Designing a nanobody against a DUF2993 protein

The target was a DUF2993 domain-containing protein from Bacteroidota.

Target sequence: MKLHIGISLFICCWLLGNQAFGQSISISISSGNPELSSGIAKGSGFLQFKNYNLFEVYRMLLAEQKISLEKPTDVIVKTENVNVILRTDSLLLEDGKMVLMDSLLKRYNQKVRYKNKIEDRWVLSVDDAKKLATFVTQNLMPGMVQSKSFNGSELSVVNMSIPEIIAAVADLIKTPIENQVYDHIDQKYSMDIKLNPISSLTQQFKLKGLTYIQQPTEIRIAVIE

Starting nanobody, numbered sequentially along the chain: AVQLQASGGGFVQPGGSLRLSCAASGFTSGRDVTGWFRQAPGKEREFVSSIFWGGGNTNYADSVKGRFTISRDNSKNTVYLQMNSLRAEDTATYYCAKQAWTPGGKSKEYWGQGTQVTVSS

Every structure and every verdict on binding here came from computation, with interface scores standing in for experimental measurements.

Round 1 tested Phe52Tyr+Trp101Arg+Gly105Tyr, which was far inferior by the score to the starting baseline. In the binder, Phe52 of CDR2 and Trp101 of CDR3 had both rested on target Val158, while Gly105 had formed backbone hydrogen bonds with target Thr134 and Gln138. The variant could not be placed reliably, so its contacts offered no explanation, and no single replacement could be blamed.

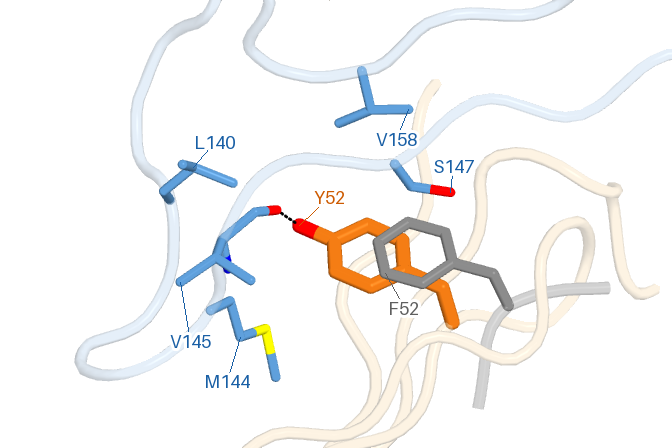
Phe52Tyr with target Met144, Ser147 and Val158, showing the old side chain in gray, the new in orange and target residues in blue. Here and below, any dashes link polar atoms that lie close in one sampled model; only those that persist from model to model count as bonds in the text.

Round 2 made the CDR3 replacement Glu109Asn, which proved superior by the score and became the baseline. Both side chains lay against target Met141, but asparagine added a hydrogen bond to the backbone of target Asn139. A short, neutral amide probably suited this loop better than a carboxylate. Binder Ala97, Trp101 and Lys106 also gained packing, although Asn59 and Gln99 gave up hydrogen bonds.

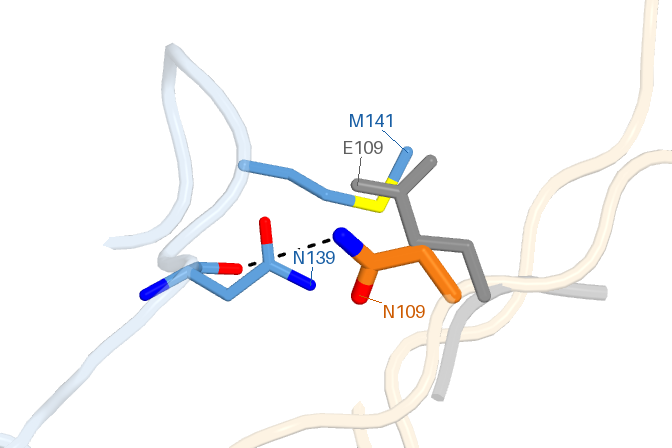
Glu109Asn with target Asn139 and Met141.

Gln99Asn, also in CDR3, was inferior by the score in round 3 and was dropped. Glutamine had reached target Leu140, Met141 and Met144 and hydrogen-bonded to the Met141 backbone. Asparagine retained only the packing on Met141, suggesting that the same amide on a shorter chain lacked the necessary reach.

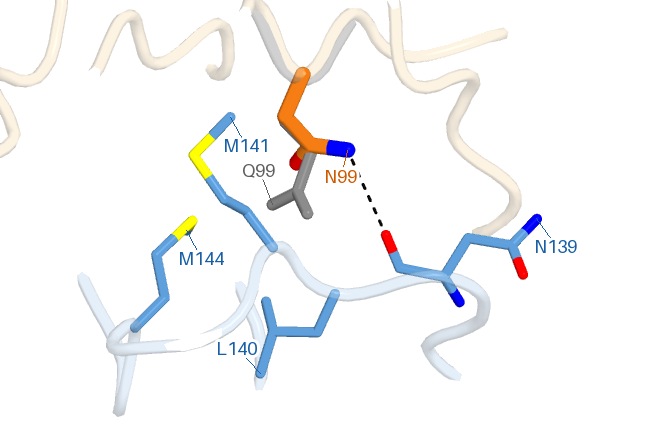
Gln99Asn with target Leu140, Met141 and Met144.

Round 4 tried Phe52Asn in CDR2. By the score it was far inferior, and the baseline stood. The phenyl ring had covered target Ser147 and Val158, whereas the variant gave no trustworthy model of the complex. A small polar group presumably could not replace that broad nonpolar surface.

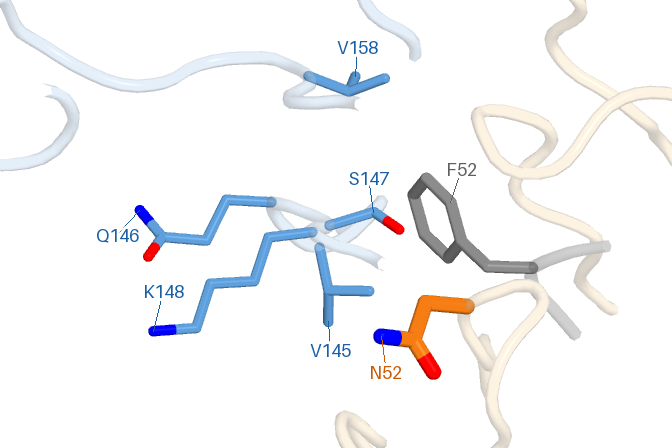
Phe52Asn with target Ser147, Lys148 and Val158.

Ser29Phe+Gly54Leu+Gly55Pro, spanning CDR1 and CDR2, came out far inferior by the score in round 5 and was discarded. Binder Ser29 had only grazed target Asp192, and the glycines target Ser149. Those faint contacts did not explain the result, and no dependable binding mode emerged. Lost glycine flexibility was one possibility, but the replacements were not separated.

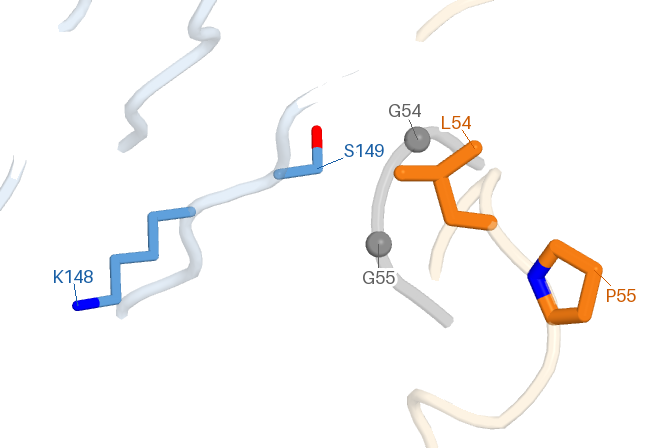
Gly54Leu+Gly55Pro with target Lys148 and Ser149.

In round 6, Gly35Ala in CDR1 was about level by the score and was not adopted. Glycine had made no lasting contact, and alanine merely brushed target Met141. Meanwhile binder Ser50 and Trp111 lost their packing on target Met144 and Met141, respectively. The added methyl group seemed tolerated without being useful.

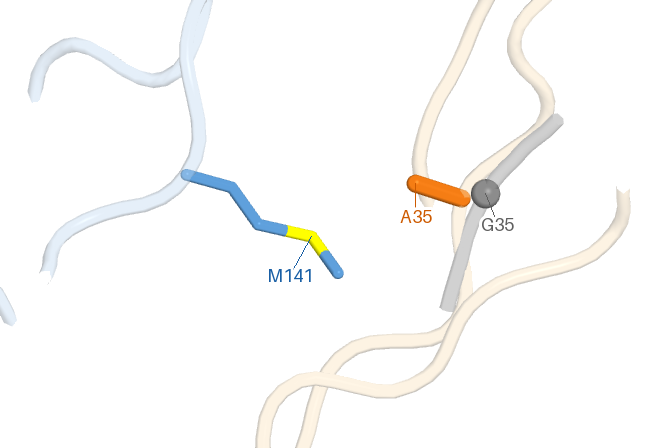
Gly35Ala with target Met141.

Round 7 introduced Arg31Lys in CDR1, which was far inferior by the score, so arginine stayed. It had stretched across target Ser156, Val158, Ser190, Met191 and Asp192, hydrogen-bonding to the Ser190 backbone and forming a salt bridge with Asp192. Lysine kept the salt bridge but packed only against Ser156 and Asp192, and binder Phe52 lost touch with target Val158. Charge alone was apparently insufficient without arginine's longer reach and flat guanidinium group.

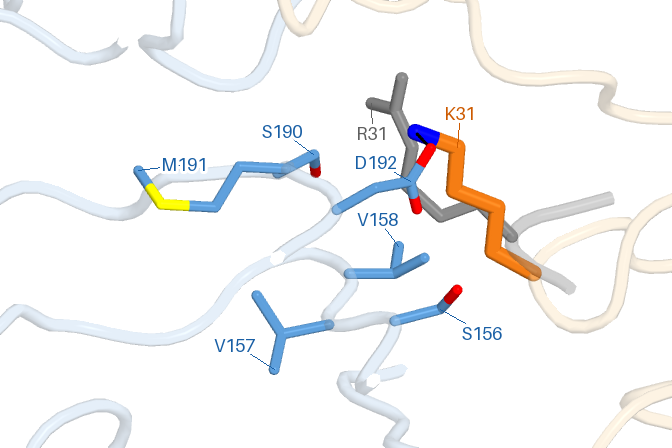
Arg31Lys with target Ser156, Val158, Ser190 and Asp192.

With Val33Phe in CDR1, round 8 gave a design superior by the score, which became the baseline. Valine had met only target Met144, while phenylalanine also reached Ser147 and Val158, probably filling space between the target's loop and strands. Binder Ser50 gained a hydrogen bond to the target Gly143 backbone, and framework residues Phe37 and Phe47 gained packing, though CDR3 lost some.

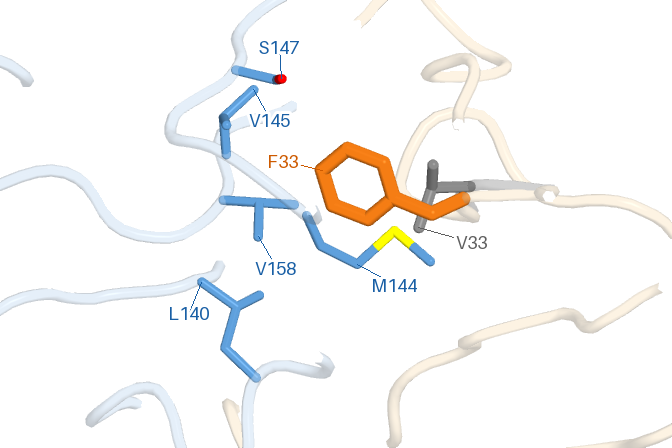
Val33Phe with target Met144, Ser147 and Val158.

Round 9 combined Phe52Leu+Gln99Gly+Gly104Met, a set that was inferior by the score and was left behind. In CDR3, Met104 settled against target Thr134 and Phe135, which glycine had only skimmed. However, binder Leu52 scarcely met the strands that phenylalanine had covered, and Gly99 lost glutamine's hydrogen bonds to the target Asn139 and Met141 backbone. Together these losses plausibly outweighed the new helix contact.

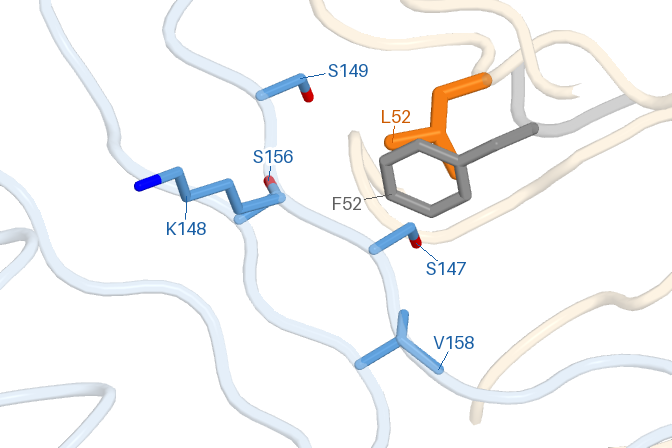
Phe52Leu with target Ser147, Lys148 and Val158.

The CDR3 replacement in round 10, Lys106Pro, was far inferior by the score and was not kept. Lysine had lightly touched target Gln138, and proline made similarly faint contact with Thr137 and Gln138. Farther away, binder Arg31 lost its packing on target Ser156, Val158 and Met191. Proline's constrained backbone may have reshaped CDR3 and shifted the whole nanobody.

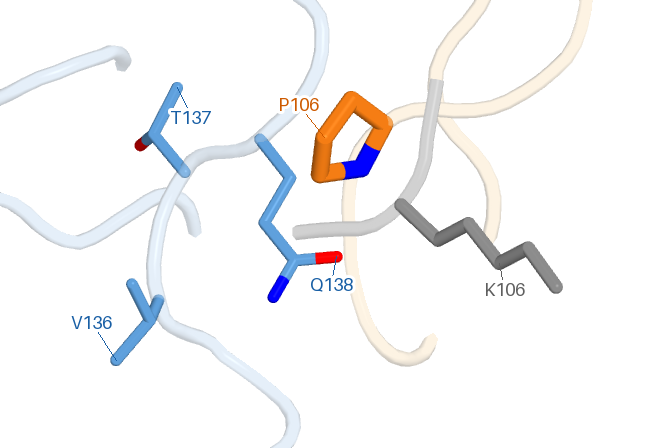
Lys106Pro with target Val136, Thr137 and Gln138.

Round 11 tested Trp101Phe+Pro103Gly+Ser107Ala in CDR3. Superior by the score, it was carried forward as the baseline. Tryptophan had contacted target Thr137, Leu140 and Val158, whereas phenylalanine sat against Val158 and Ser190. Binder position 103 remained peripheral. Ala107, like serine, bonded to the target Gln138 backbone, and it added packing and a main-chain hydrogen bond to target Asn139. CDR3 may have fitted more closely, but no replacement could be credited individually.

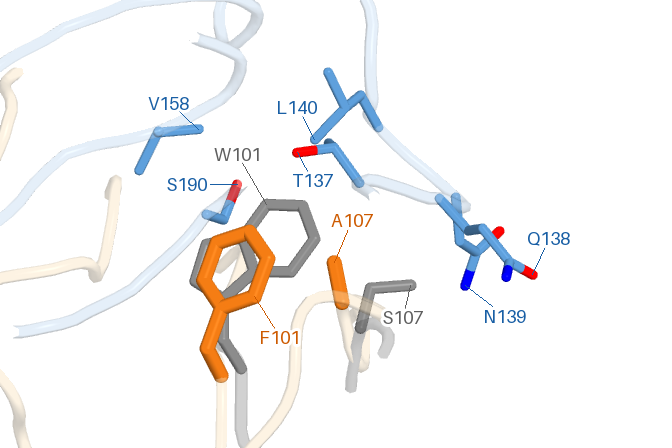
Trp101Phe+Ser107Ala with target Gln138, Asn139, Val158 and Ser190.

Gly103Leu+Gly105Tyr+Asn109Met, again in CDR3, was far inferior by the score in round 12 and was discarded. No reliable complex was predicted. Methionine removed the amide that had bonded to the target Asn139 backbone, and tyrosine may have disturbed binder Gly105's backbone pairing with target Thr134 and Gln138. Gly105Tyr had also appeared in round 1, making it a suspect, though it was never tested alone.

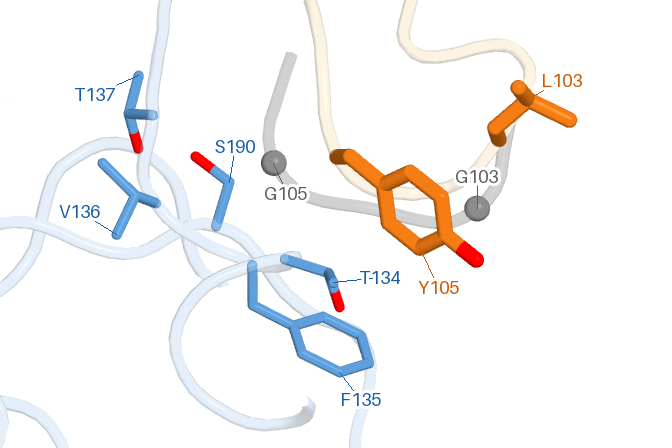
Gly103Leu+Gly105Tyr with target Thr134, Phe135 and Thr137.

Round 13 examined Lys106Arg, which was comparable by the score and left the baseline unchanged. Arginine preserved lysine's packing on target Gln138, added a hydrogen bond to it and reached Asn139. The extra contacts brought no clear predicted benefit, perhaps because these polar groups were equally well satisfied by water.

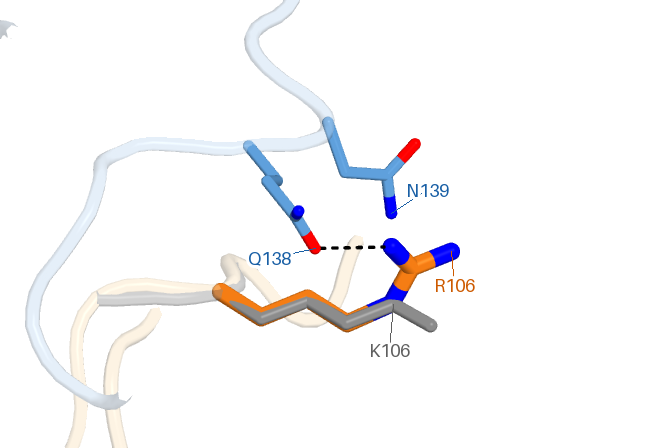
Lys106Arg with target Gln138 and Asn139.

In round 14, Phe52His+Asn57Thr+Lys106Arg was inferior by the score and was set aside. Histidine hydrogen-bonded to target Ser147 but lost phenylalanine's packing on Lys148, Ser149 and Val158. Threonine gave up asparagine's hydrogen bond to target Ser147. Binder Arg106 repeated its round 13 contacts, so the CDR2 replacements were the likelier cause, in unknown proportions.

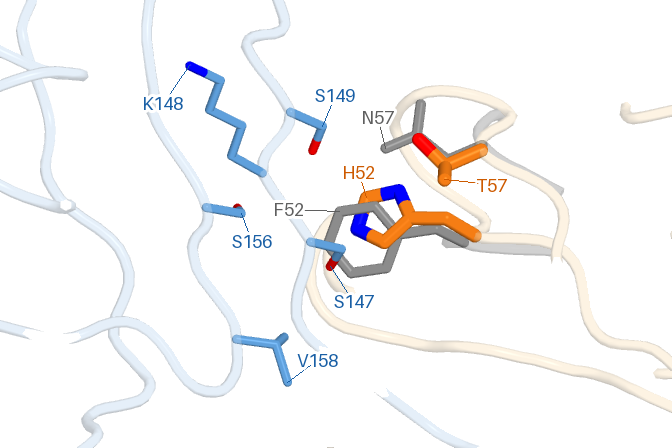
Phe52His+Asn57Thr with target Ser147, Lys148, Ser149 and Val158.

Round 15 brought Gly30Asn+Phe33Val+Phe52Trp. The score placed it as inferior, and the baseline held. Binder position 30 stayed at the fringe of the interface, Val33 again reached only target Met144, and Trp52 only target Ser147. Neither of the latter positions still covered target Val158, a plausible cost, and the larger ring at 52 did not mean broader contact.

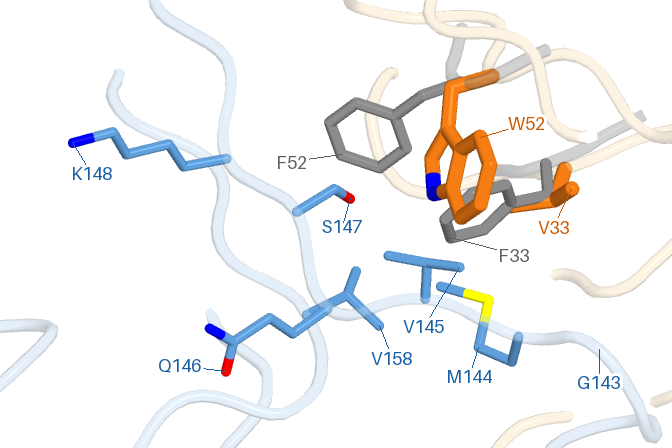
Phe33Val+Phe52Trp with target Met144, Ser147 and Val158.

Gly55Lys in CDR2 was roughly equivalent by the score in round 16 and was not retained. Lysine only brushed target Lys148 and Ser149, and the hydrogen bonds from the binder backbone at positions 54 and 55 to Ser149 disappeared. Those bonds therefore seemed to contribute little.

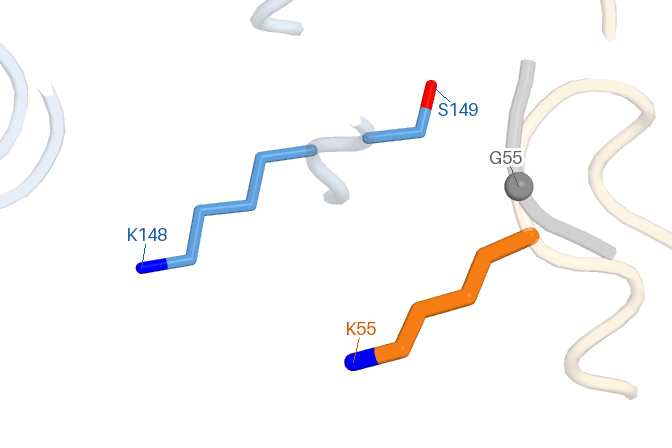
Gly55Lys with target Lys148 and Ser149.

The best design overall was the round 11 baseline, carrying Val33Phe+Trp101Phe+Pro103Gly+Ser107Ala+Glu109Asn. It was far superior to the start by the score, and its interface was predicted with confidence.

Final sequence: AVQLQASGGGFVQPGGSLRLSCAASGFTSGRDFTGWFRQAPGKEREFVSSIFWGGGNTNYADSVKGRFTISRDNSKNTVYLQMNSLRAEDTATYYCAKQAFTGGGKAKNYWGQGTQVTVSS

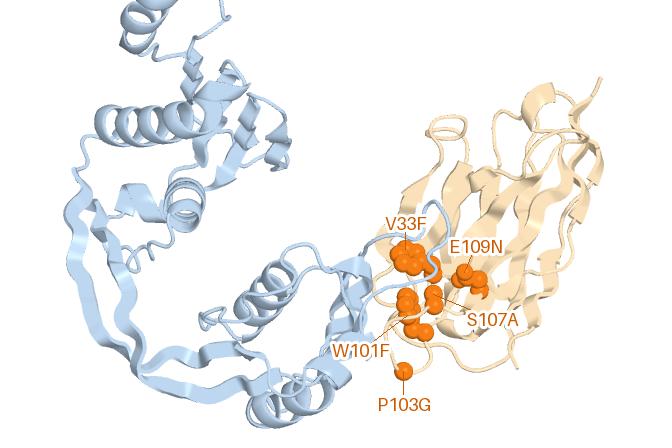
The final complex, with the target in pale blue, the binder in pale orange and side chains that differ from the start as orange spheres.

On the target's strands, the predictions favored broad side chains gathered around Val158. Binder position 31 called for arginine, which combined packing and backbone hydrogen bonding with a salt bridge to target Asp192. Phenylalanine was preferred at 33 and 52, although only the asparagine alternative at 52 was tested alone. Phenylalanine at 101 was favored as part of a set with Gly103 and Ala107.

Along the target loop from Gln138 to Met144, the predictions favored amides of suitable length to meet the backbone, namely glutamine at binder position 99 and asparagine at 109. Binder Gly105 and Ala107 supplied backbone pairing, while framework residues Phe37, Phe47 and Trp111 covered the area around target Met141 and Pro142.

The replacements to avoid, by these predictions, were shorter side chains at binder positions 31 and 99, a small polar residue at 52 and proline at 106. Combinations that put tyrosine at 105, or leucine and proline at 54 and 55, also fared badly. Keeping a charge or adding a hydrogen bond did not by itself ensure good predicted binding, which appeared to depend on the fit of the interface as a whole.